# Changing a minibinder against a HicB family antitoxin

The target is a HicB family antitoxin from a Poribacteria bacterium, or possibly one domain of it. HicB proteins counteract their partner toxins in type II toxin-antitoxin systems.

Target sequence: MPEHKVENTQFQHATILDPVYEEPYIVHLKKEAAGWHGWIPQIPEVECTAKTKKELLNTLATRLREVLQAHEDAWDKQLESDIEAGKLEHLREDTRRAKGEYNRRI

The site is largely helical, running from target Leu68 to Arg97, with additional strand and loop residues around Tyr21 and Gln42.

Starting 90-residue binder: MKITKYEMEKDAKETTIFIDIEPSEGVTAKEVRLHAKVLAKLYPPYDVEVEMFTPKAKSSSSLADGVIITAKIIRFRLKKNPKFSKPPAQ

Modelled complex:
């Protein structure tokens, strides 16, 4: 049973881009017996395995955009919901309460 | 302040959201900037800019804090920050 001390304990780094905003993300990838395993440490749910490094990075880029899109959609929905509920129309009032009514020390 | 228009403009690579409000009478430039800061805090994925629709002035960011805003509509422009943000809490 070979223990690949250096090869097994070392992972490689790569950079992929979010195709929408061109923002770079670091990928950690590790060679395994039958292929590659990779993930984005900043967003661990972006993870996959593939037979080649090229396929791995392409798949990670696709997964990255899918996860980022879901997060963006959730914020858009949150903002729209808050507007429909009238929550943003009270911001000036909340500011007065933070400064005066609560008498808070910040 | 009362929101008079909400509009989302998307293209292939970015989203910009416009929130137009009718300011209360007597509202100051400082209060408008504070409102922009509150929006940015409540919705971390967005950078917030203030824009006024006046016949002459384009920049409200240069106004002294005590200046009373006379614009009929104030626009907050929300642009997605390109950096990753966590999803909103439930």
């Amino acid at each position: 049973m070979p223990e690949h001390k250096v090869e097994n304990t070392q992972f490689q780094h790569a950079t992929i881009l979010d195709p929408v905003y061109e923002e770079p993300y670091i990928v950690h990838l590790k060679k395994e017996a039958a292929g590659w395993h990779g993930w984005i440490p900043q967003i661990p749910e972006v993870e996959c395995t593939a037979k080649t490094k090229k396929e791995l990075l392409n798949t990670l880029a696709t997964r990255l955009r899918e996860v980022l899109q879901a997060h963006e959609d959730a914020w858009d929905k949150q903002l729209e919901s808050d507007i429909e509920a009238g929550k943003l129309e009270h911001l000036r009032e909340d500011t007065r309460r933070a400064k005066g009514e609560y008498n808070r020390r910040i | 302040m009362k929101i008079t228009k909400y509009e989302m403009e998307k293209d292939a690579k970015e989203t910009t959201i416009f929130i137009d409000i009718e300011p209360s009478e007597g509202v100051t430039a400082k209060e408008v900037r504070l409102h922009a800061k509150v929006l940015a805090k409540l919705y971390p994925p967005y950078d917030v800019e203030v824009e006024m629709f006046t016949p002459k002035a384009k920049s409200s960011s240069s106004l002294a804090d005590g200046v009373i805003i006379t614009a009929k509509i104030i626009r907050f422009r929300l642009k997605k920050n390109p950096k990753f943000s966590k999803p909103p809490a439930q």

All structures and binding outcomes here are computed predictions, and none comes from an experiment. Each step changes the baseline, the best binder so far, and is compared with it.

## Step 1: K10R/E31A

Q: What do K10R/E31A do to the complex?

A: They are predicted to destabilize it greatly, leaving no reliable pose. Binder Lys10, on strand 1, only grazes target Asp73 and Asp76, and helix 1's Glu31 has no steady partner, so the contacts offer no explanation. The baseline stays.

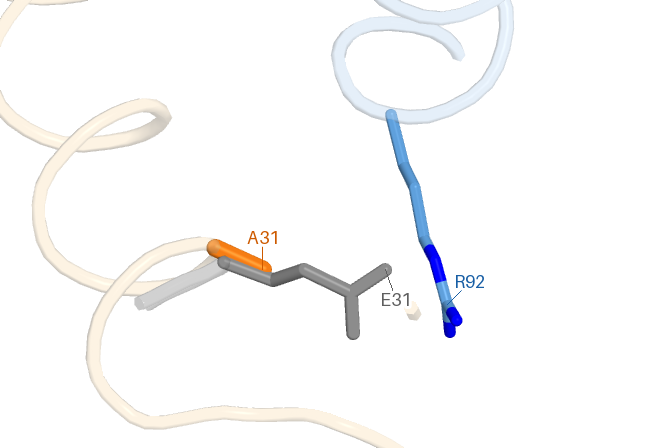
E31A near target Arg92, with the variant overlaid on the earlier pose (old side chain gray, new orange, target residues blue). In every panel, a dashed line is a polar contact in that particular model; the description keeps to bonds found in a majority of the models.

## Step 2: Y43N/K80Q

Q: How does the binder fare with Y43N/K80Q?

A: Predicted affinity is lower, and the pose differs. Binder loop residue Tyr43 lies against target Trp75, Gln78, Leu79 and Leu88 and hydrogen-bonds to Asp82. Strand 4's Lys80 touches target Tyr21 and forms a salt bridge with Asp76. Neither amide holds a steady contact, plausibly for lack of a ring or a charge. Both are discarded.

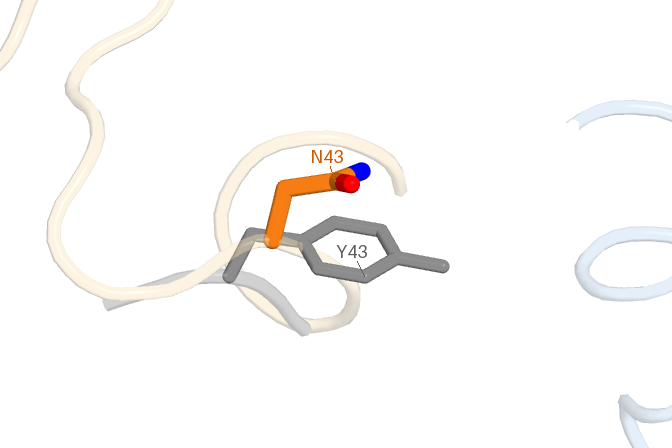
Y43N, with the old binder overlaid on the new pose and no target residue near enough to draw.

## Step 3: K2I/K80R

Q: What follows from K2I/K80R?

A: The modelled interaction is about as strong as before. Binder loop position 2 only brushes target Glu89 either way. Arg80, still positive, preserves the contact with target Tyr21 and the bridge to Asp76, and also reaches Glu72. The baseline stands.

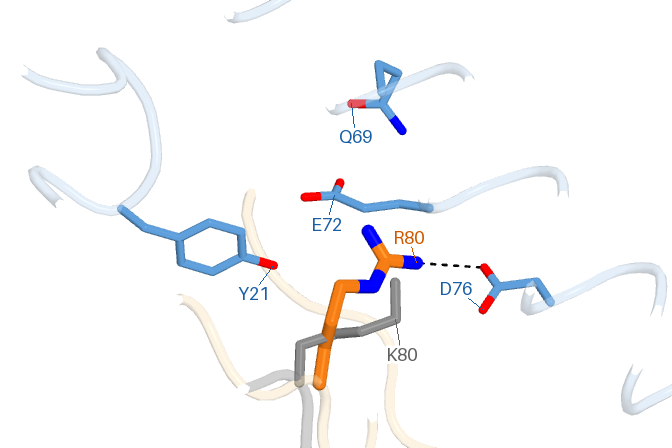
K80R among target Tyr21, Gln69, Glu72 and Asp76.

## Step 4: L78F/S85I

Q: What is the effect of L78F/S85I?

A: The pair is predicted to stabilize the complex and enters the baseline. On binder strand 4, Phe78 packs against target Leu79, which leucine hardly reaches. Loop residue Ile85 makes a backbone hydrogen bond to target His71, which serine only skims. Larger nonpolar side chains may fill the interface better, though their separate contributions are unknown.

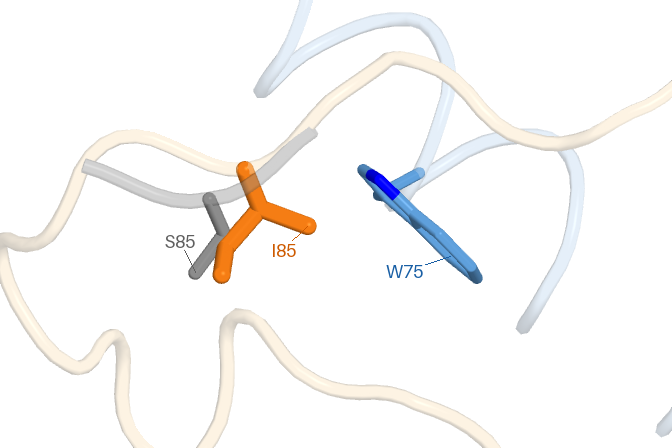
S85I beside target Trp75.

## Step 5: F78Q/F84M

Q: Where do F78Q/F84M leave binding?

A: Predicted affinity is far lower, with no dependable pose, so neither is kept. Glutamine puts a polar group where binder Phe78 meets hydrophobic target Leu79, a likely cost. Binder loop residue Phe84 has no steady contact here, but its replacement may matter too.

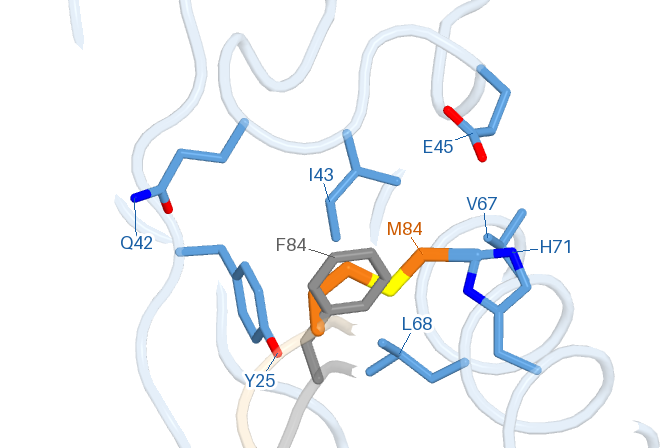
F84M with target Tyr25, Gln42, Ile43, Glu45, Val67, Leu68 and His71.

## Step 6: P23I/Y43K

Q: What happens with P23I/Y43K?

A: The modelled interaction gets weaker and the pose shifts. Binder loop position 23 has no lasting contact in either form. Lys43 forms a salt bridge with target Asp82 and still touches Leu79, but loses Trp75 and Leu88. A charge pair seems a poor substitute for the ring's broad surface. The baseline remains.

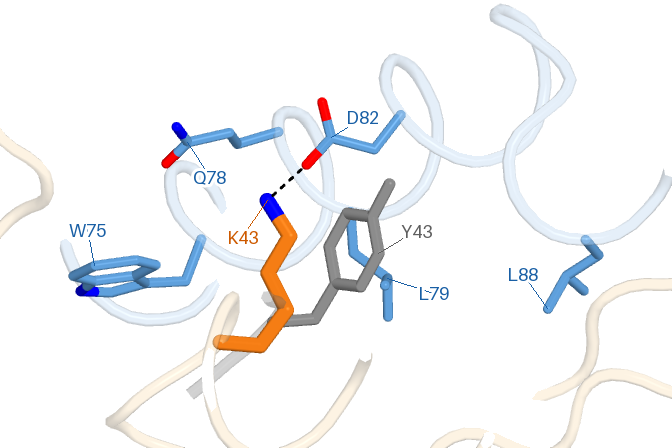
Y43K with target Trp75, Gln78, Leu79, Asp82 and Leu88.

## Step 7: I21K/K86F

Q: How do I21K/K86F compare with the baseline?

A: Predicted affinity is essentially level, and they are set aside. On binder strand 2, Lys21 adds a hydrogen bond to target Leu88's backbone. Loop residue Phe86 covers target Leu68 and His71 but gives up a backbone bond to Trp75, while binder Ile85 and Pro87 let go of His71. Gains and losses may cancel.

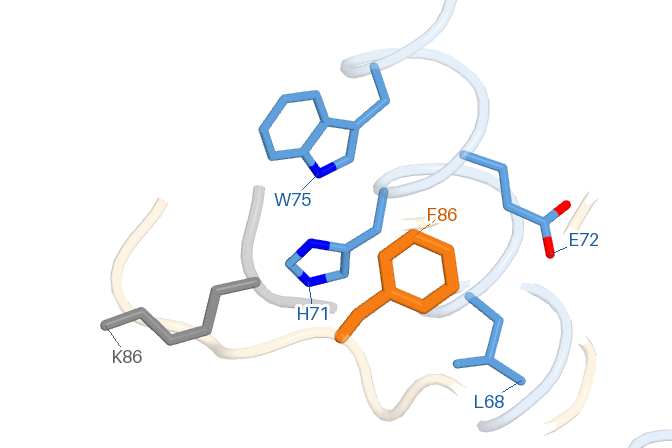
K86F with target Leu68, His71, Glu72 and Trp75.

## Step 8: E7Y

Q: What does E7Y do?

A: Predicted stability hardly moves. Neither glutamate nor tyrosine at this strand 1 position of the binder engages the target steadily, so the ring apparently has little to offer. Glu7 stays.

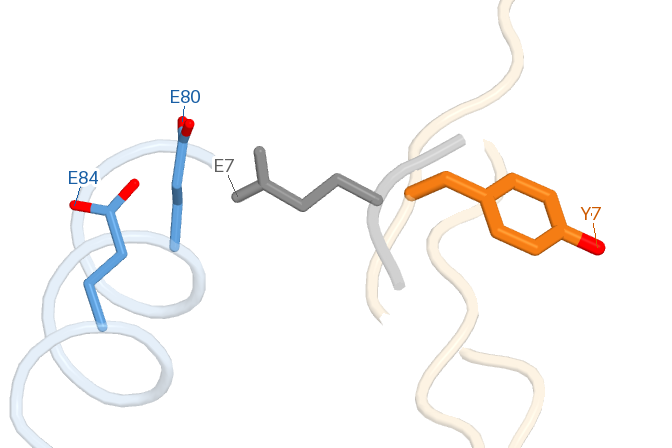
E7Y near target Glu80 and Glu84.

## Step 9: Y46T/F78M

Q: What comes of Y46T/F78M?

A: The modelled interaction gets much weaker, and no trustworthy pose emerges. Tyr46, on binder strand 3, hydrogen-bonds to target Asp76's side chain and backbone, and both it and Phe78 rest on Leu79. Threonine is probably too short for those bonds, and flexible methionine lacks a flat ring. Both aromatics are retained.

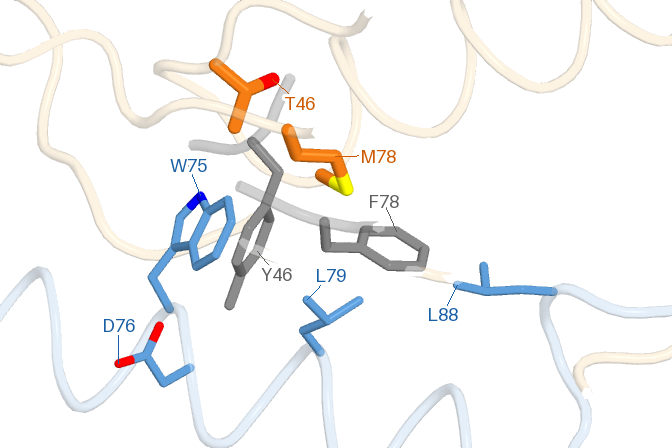
Y46T/F78M with target Trp75, Asp76, Leu79 and Leu88.

## Step 10: I3R/P87R

Q: How does the complex respond to I3R/P87R?

A: Predicted affinity is about the same, in a shifted pose. In the binder's loops, Arg3 adds a salt bridge to its contact with target Glu89, and Arg87 adds a hydrogen bond to its contact with His71. Bridges from binder Lys10 to target Asp76 and binder Glu31 to target Arg92 vanish, perhaps offsetting them. The baseline holds.

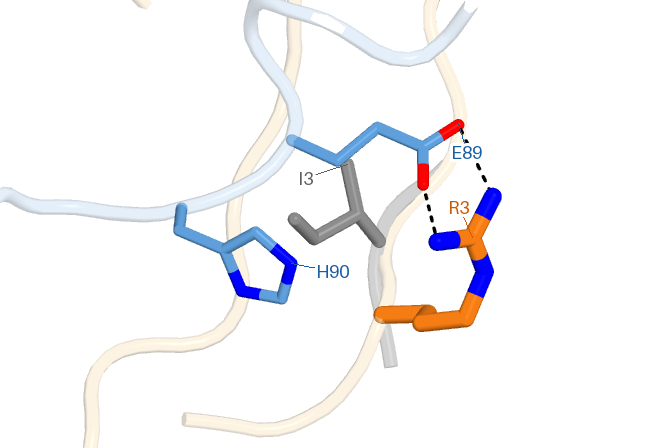
I3R with target Glu89 and His90.

## Step 11: P44S/K80I

Q: What results from P44S/K80I?

A: They are predicted to destabilize the complex severely, with no credible pose, and are dropped. Binder loop residue Pro44 sits against target Trp75, which small, polar serine may cover poorly. Isoleucine cannot replace binder Lys80's salt bridge with target Asp76. Either loss could be responsible.

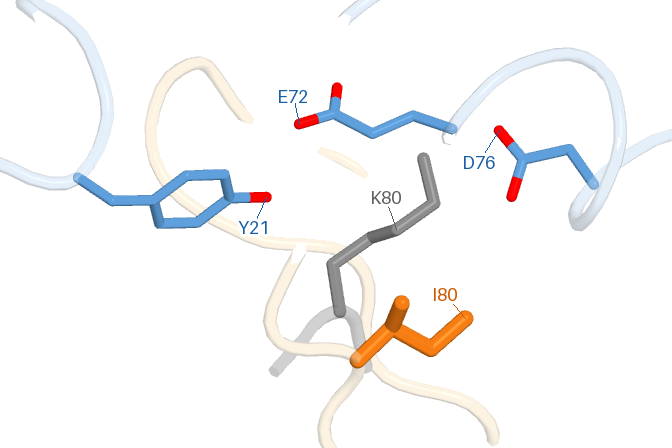
K80I with target Tyr21, Glu72 and Asp76.

## Step 12: P45G

Q: What does P45G do to binding?

A: The modelled interaction gets stronger, and Gly45 joins the baseline. This binder loop position loses most of its own contact with target Trp75. However, binder Tyr46 gains a hydrogen bond to that tryptophan's backbone, and Lys80 gains packing and a backbone bond with target Glu72, although the bridges from binder Lys10 and Glu31 go. Glycine's flexibility may let its neighbors settle better.

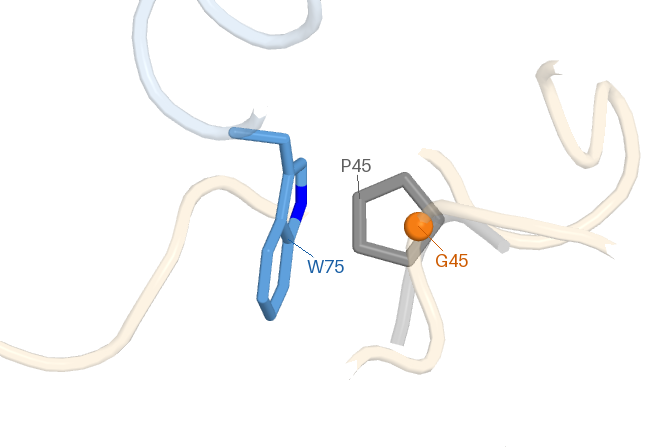
P45G beside target Trp75.

## Step 13: M8R/H35F

Q: How does the design fare with M8R/H35F?

A: Predicted affinity is higher, and both carry forward. On binder strand 1, Arg8 trades methionine's packing on target Asp76 and Glu80 for a salt bridge with Glu80, suiting this acidic surface. On helix 1, Phe35 extends histidine's contact with target Leu91 to Arg92 and Glu93. Binder Met1 also pairs its backbone with target Glu89 and Leu91, while binder Leu39 loses its packing. The credit cannot be divided.

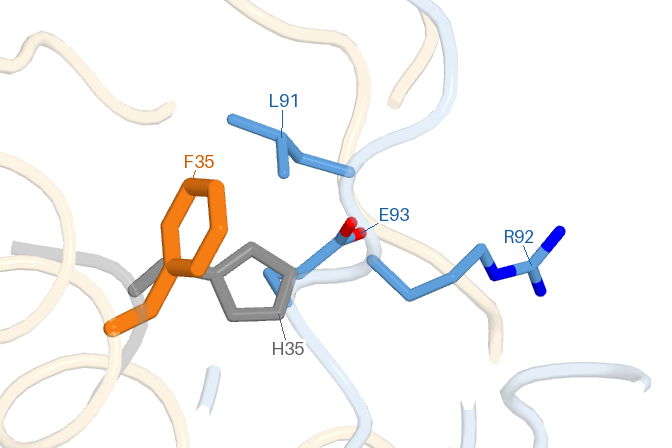
H35F with target Leu91, Arg92 and Glu93.

## Step 14: P82V/P88M

Q: What follows from P82V/P88M?

A: This pair of loop changes is predicted to destabilize the complex. Binder Val82 keeps target Tyr21 but loses Glu23. Met88 touches target Ala74, Trp75 and Gln78 just as proline does, while binder Tyr43 slips off Trp75. The prolines may help by stiffening the loop, and both stay.

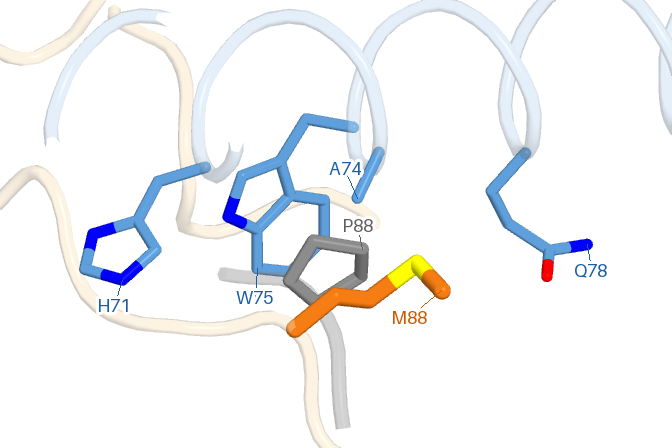
P88M with target His71, Ala74, Trp75 and Gln78.

## Step 15: I3M/F78L

Q: What is the effect of I3M/F78L?

A: Predicted affinity is much lower, without a reliable pose, so the baseline stands. Binder Ile3 lies against target Leu88 and Glu89, and Phe78 against Leu79. Leucine may again reach Leu79 poorly, but the starting binder docks with Leu78, so that alone hardly explains the drop.

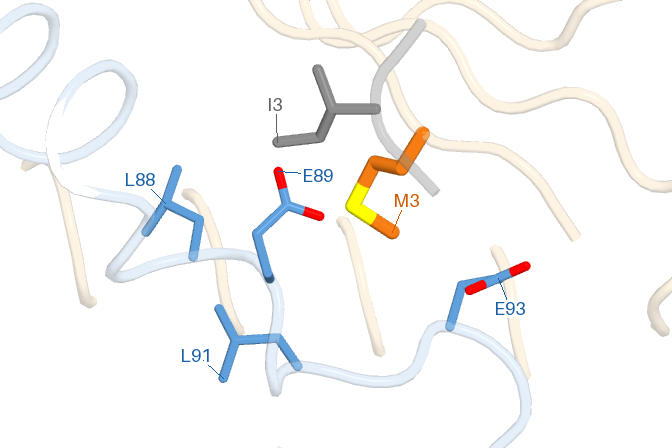
I3M, overlaid on the earlier pose, with target Leu88, Glu89, Leu91 and Glu93.

## Step 16: E31Y/K80F

Q: What happens with E31Y/K80F?

A: The modelled interaction gets far weaker, and both are discarded. Binder Tyr31 leaves target Asp94 for Arg92, Thr95 and Arg96, bonding to Arg92's backbone. Phe80 adds target His71 to Tyr21 and Glu72. Yet binder Met1 loses its backbone pairing and its contact with target Leu88. That loss, or removing a positive charge near Glu72, may outweigh the added packing.

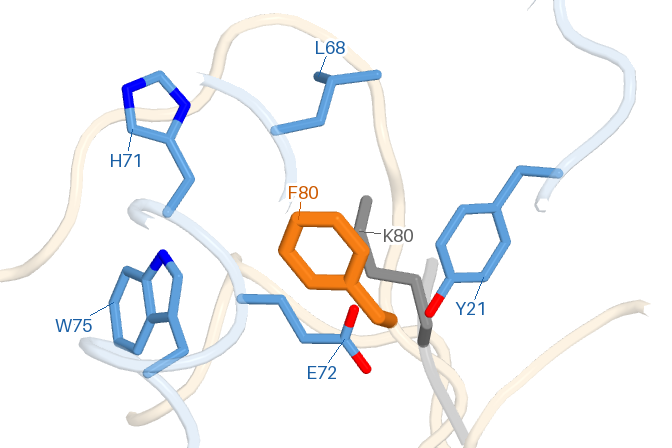
K80F with target Tyr21, Leu68, His71, Glu72 and Trp75.

## Step 17: V32Y/K80W

Q: Where do V32Y/K80W leave the complex?

A: They are predicted to destabilize it, and the pose shifts. Binder position 32, on helix 1, only skims the target before and after. Trp80 adds target Trp75 to Tyr21 and Glu72, but binder Met1's backbone pairing is again disrupted. A bulky, uncharged ring may displace the binder. Neither change is adopted.

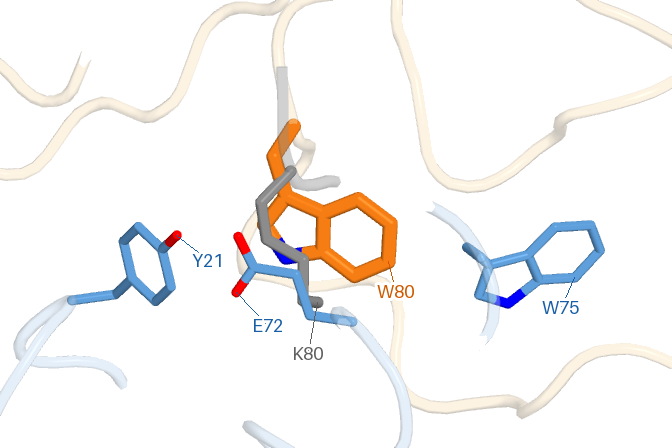
K80W with target Tyr21, Glu72 and Trp75.

## The final binder

The best design comes from step 13 and carries M8R/H35F/P45G/L78F/S85I. Its predicted affinity is far higher than the starting binder's, and its interface is modelled with confidence.

Final sequence: MKITKYEREKDAKETTIFIDIEPSEGVTAKEVRLFAKVLAKLYPGYDVEVEMFTPKAKSSSSLADGVIITAKIIRFRFKKNPKFIKPPAQ

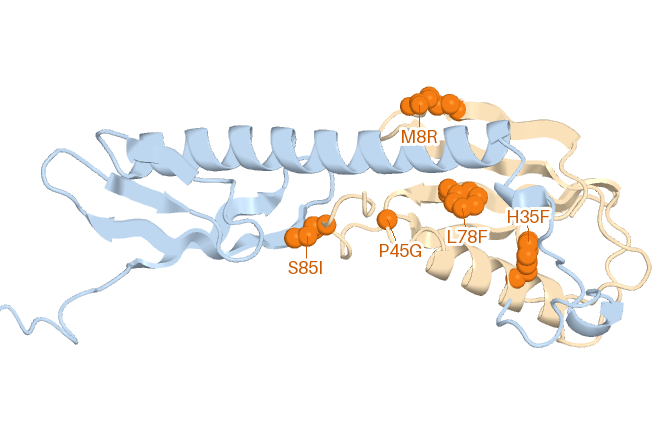
The final complex, with the target pale blue, the binder pale orange and side chains that differ from the start as orange spheres.

## What this target wants

The predictions favor aromatic cover over target Trp75 and Leu79: binder Tyr43 and Tyr46, which also hydrogen-bond to target Asp82 and Asp76, supported by Phe78 and Pro44. They favor flexible glycine at binder position 45, the only improvement traced to a single change.

Around that core, the models favor positive side chains facing target acids, with binder Arg8 at Glu80 and lysine or arginine at position 80 near Glu72. Nonpolar binder residues complete the interface: Phe35 on target Leu91, Ile85 near Leu68, Pro82 on Tyr21, Pro88 on Trp75, and Ile3 on Leu88 beside Met1's backbone pairing.

They argue against removing the rings at binder positions 43, 46 and 78, putting an uncharged residue at 80, or replacing Pro82 and Pro88 together, although all these warnings come from paired changes. Extra contacts bring no predicted gain in several steps where existing ones are lost.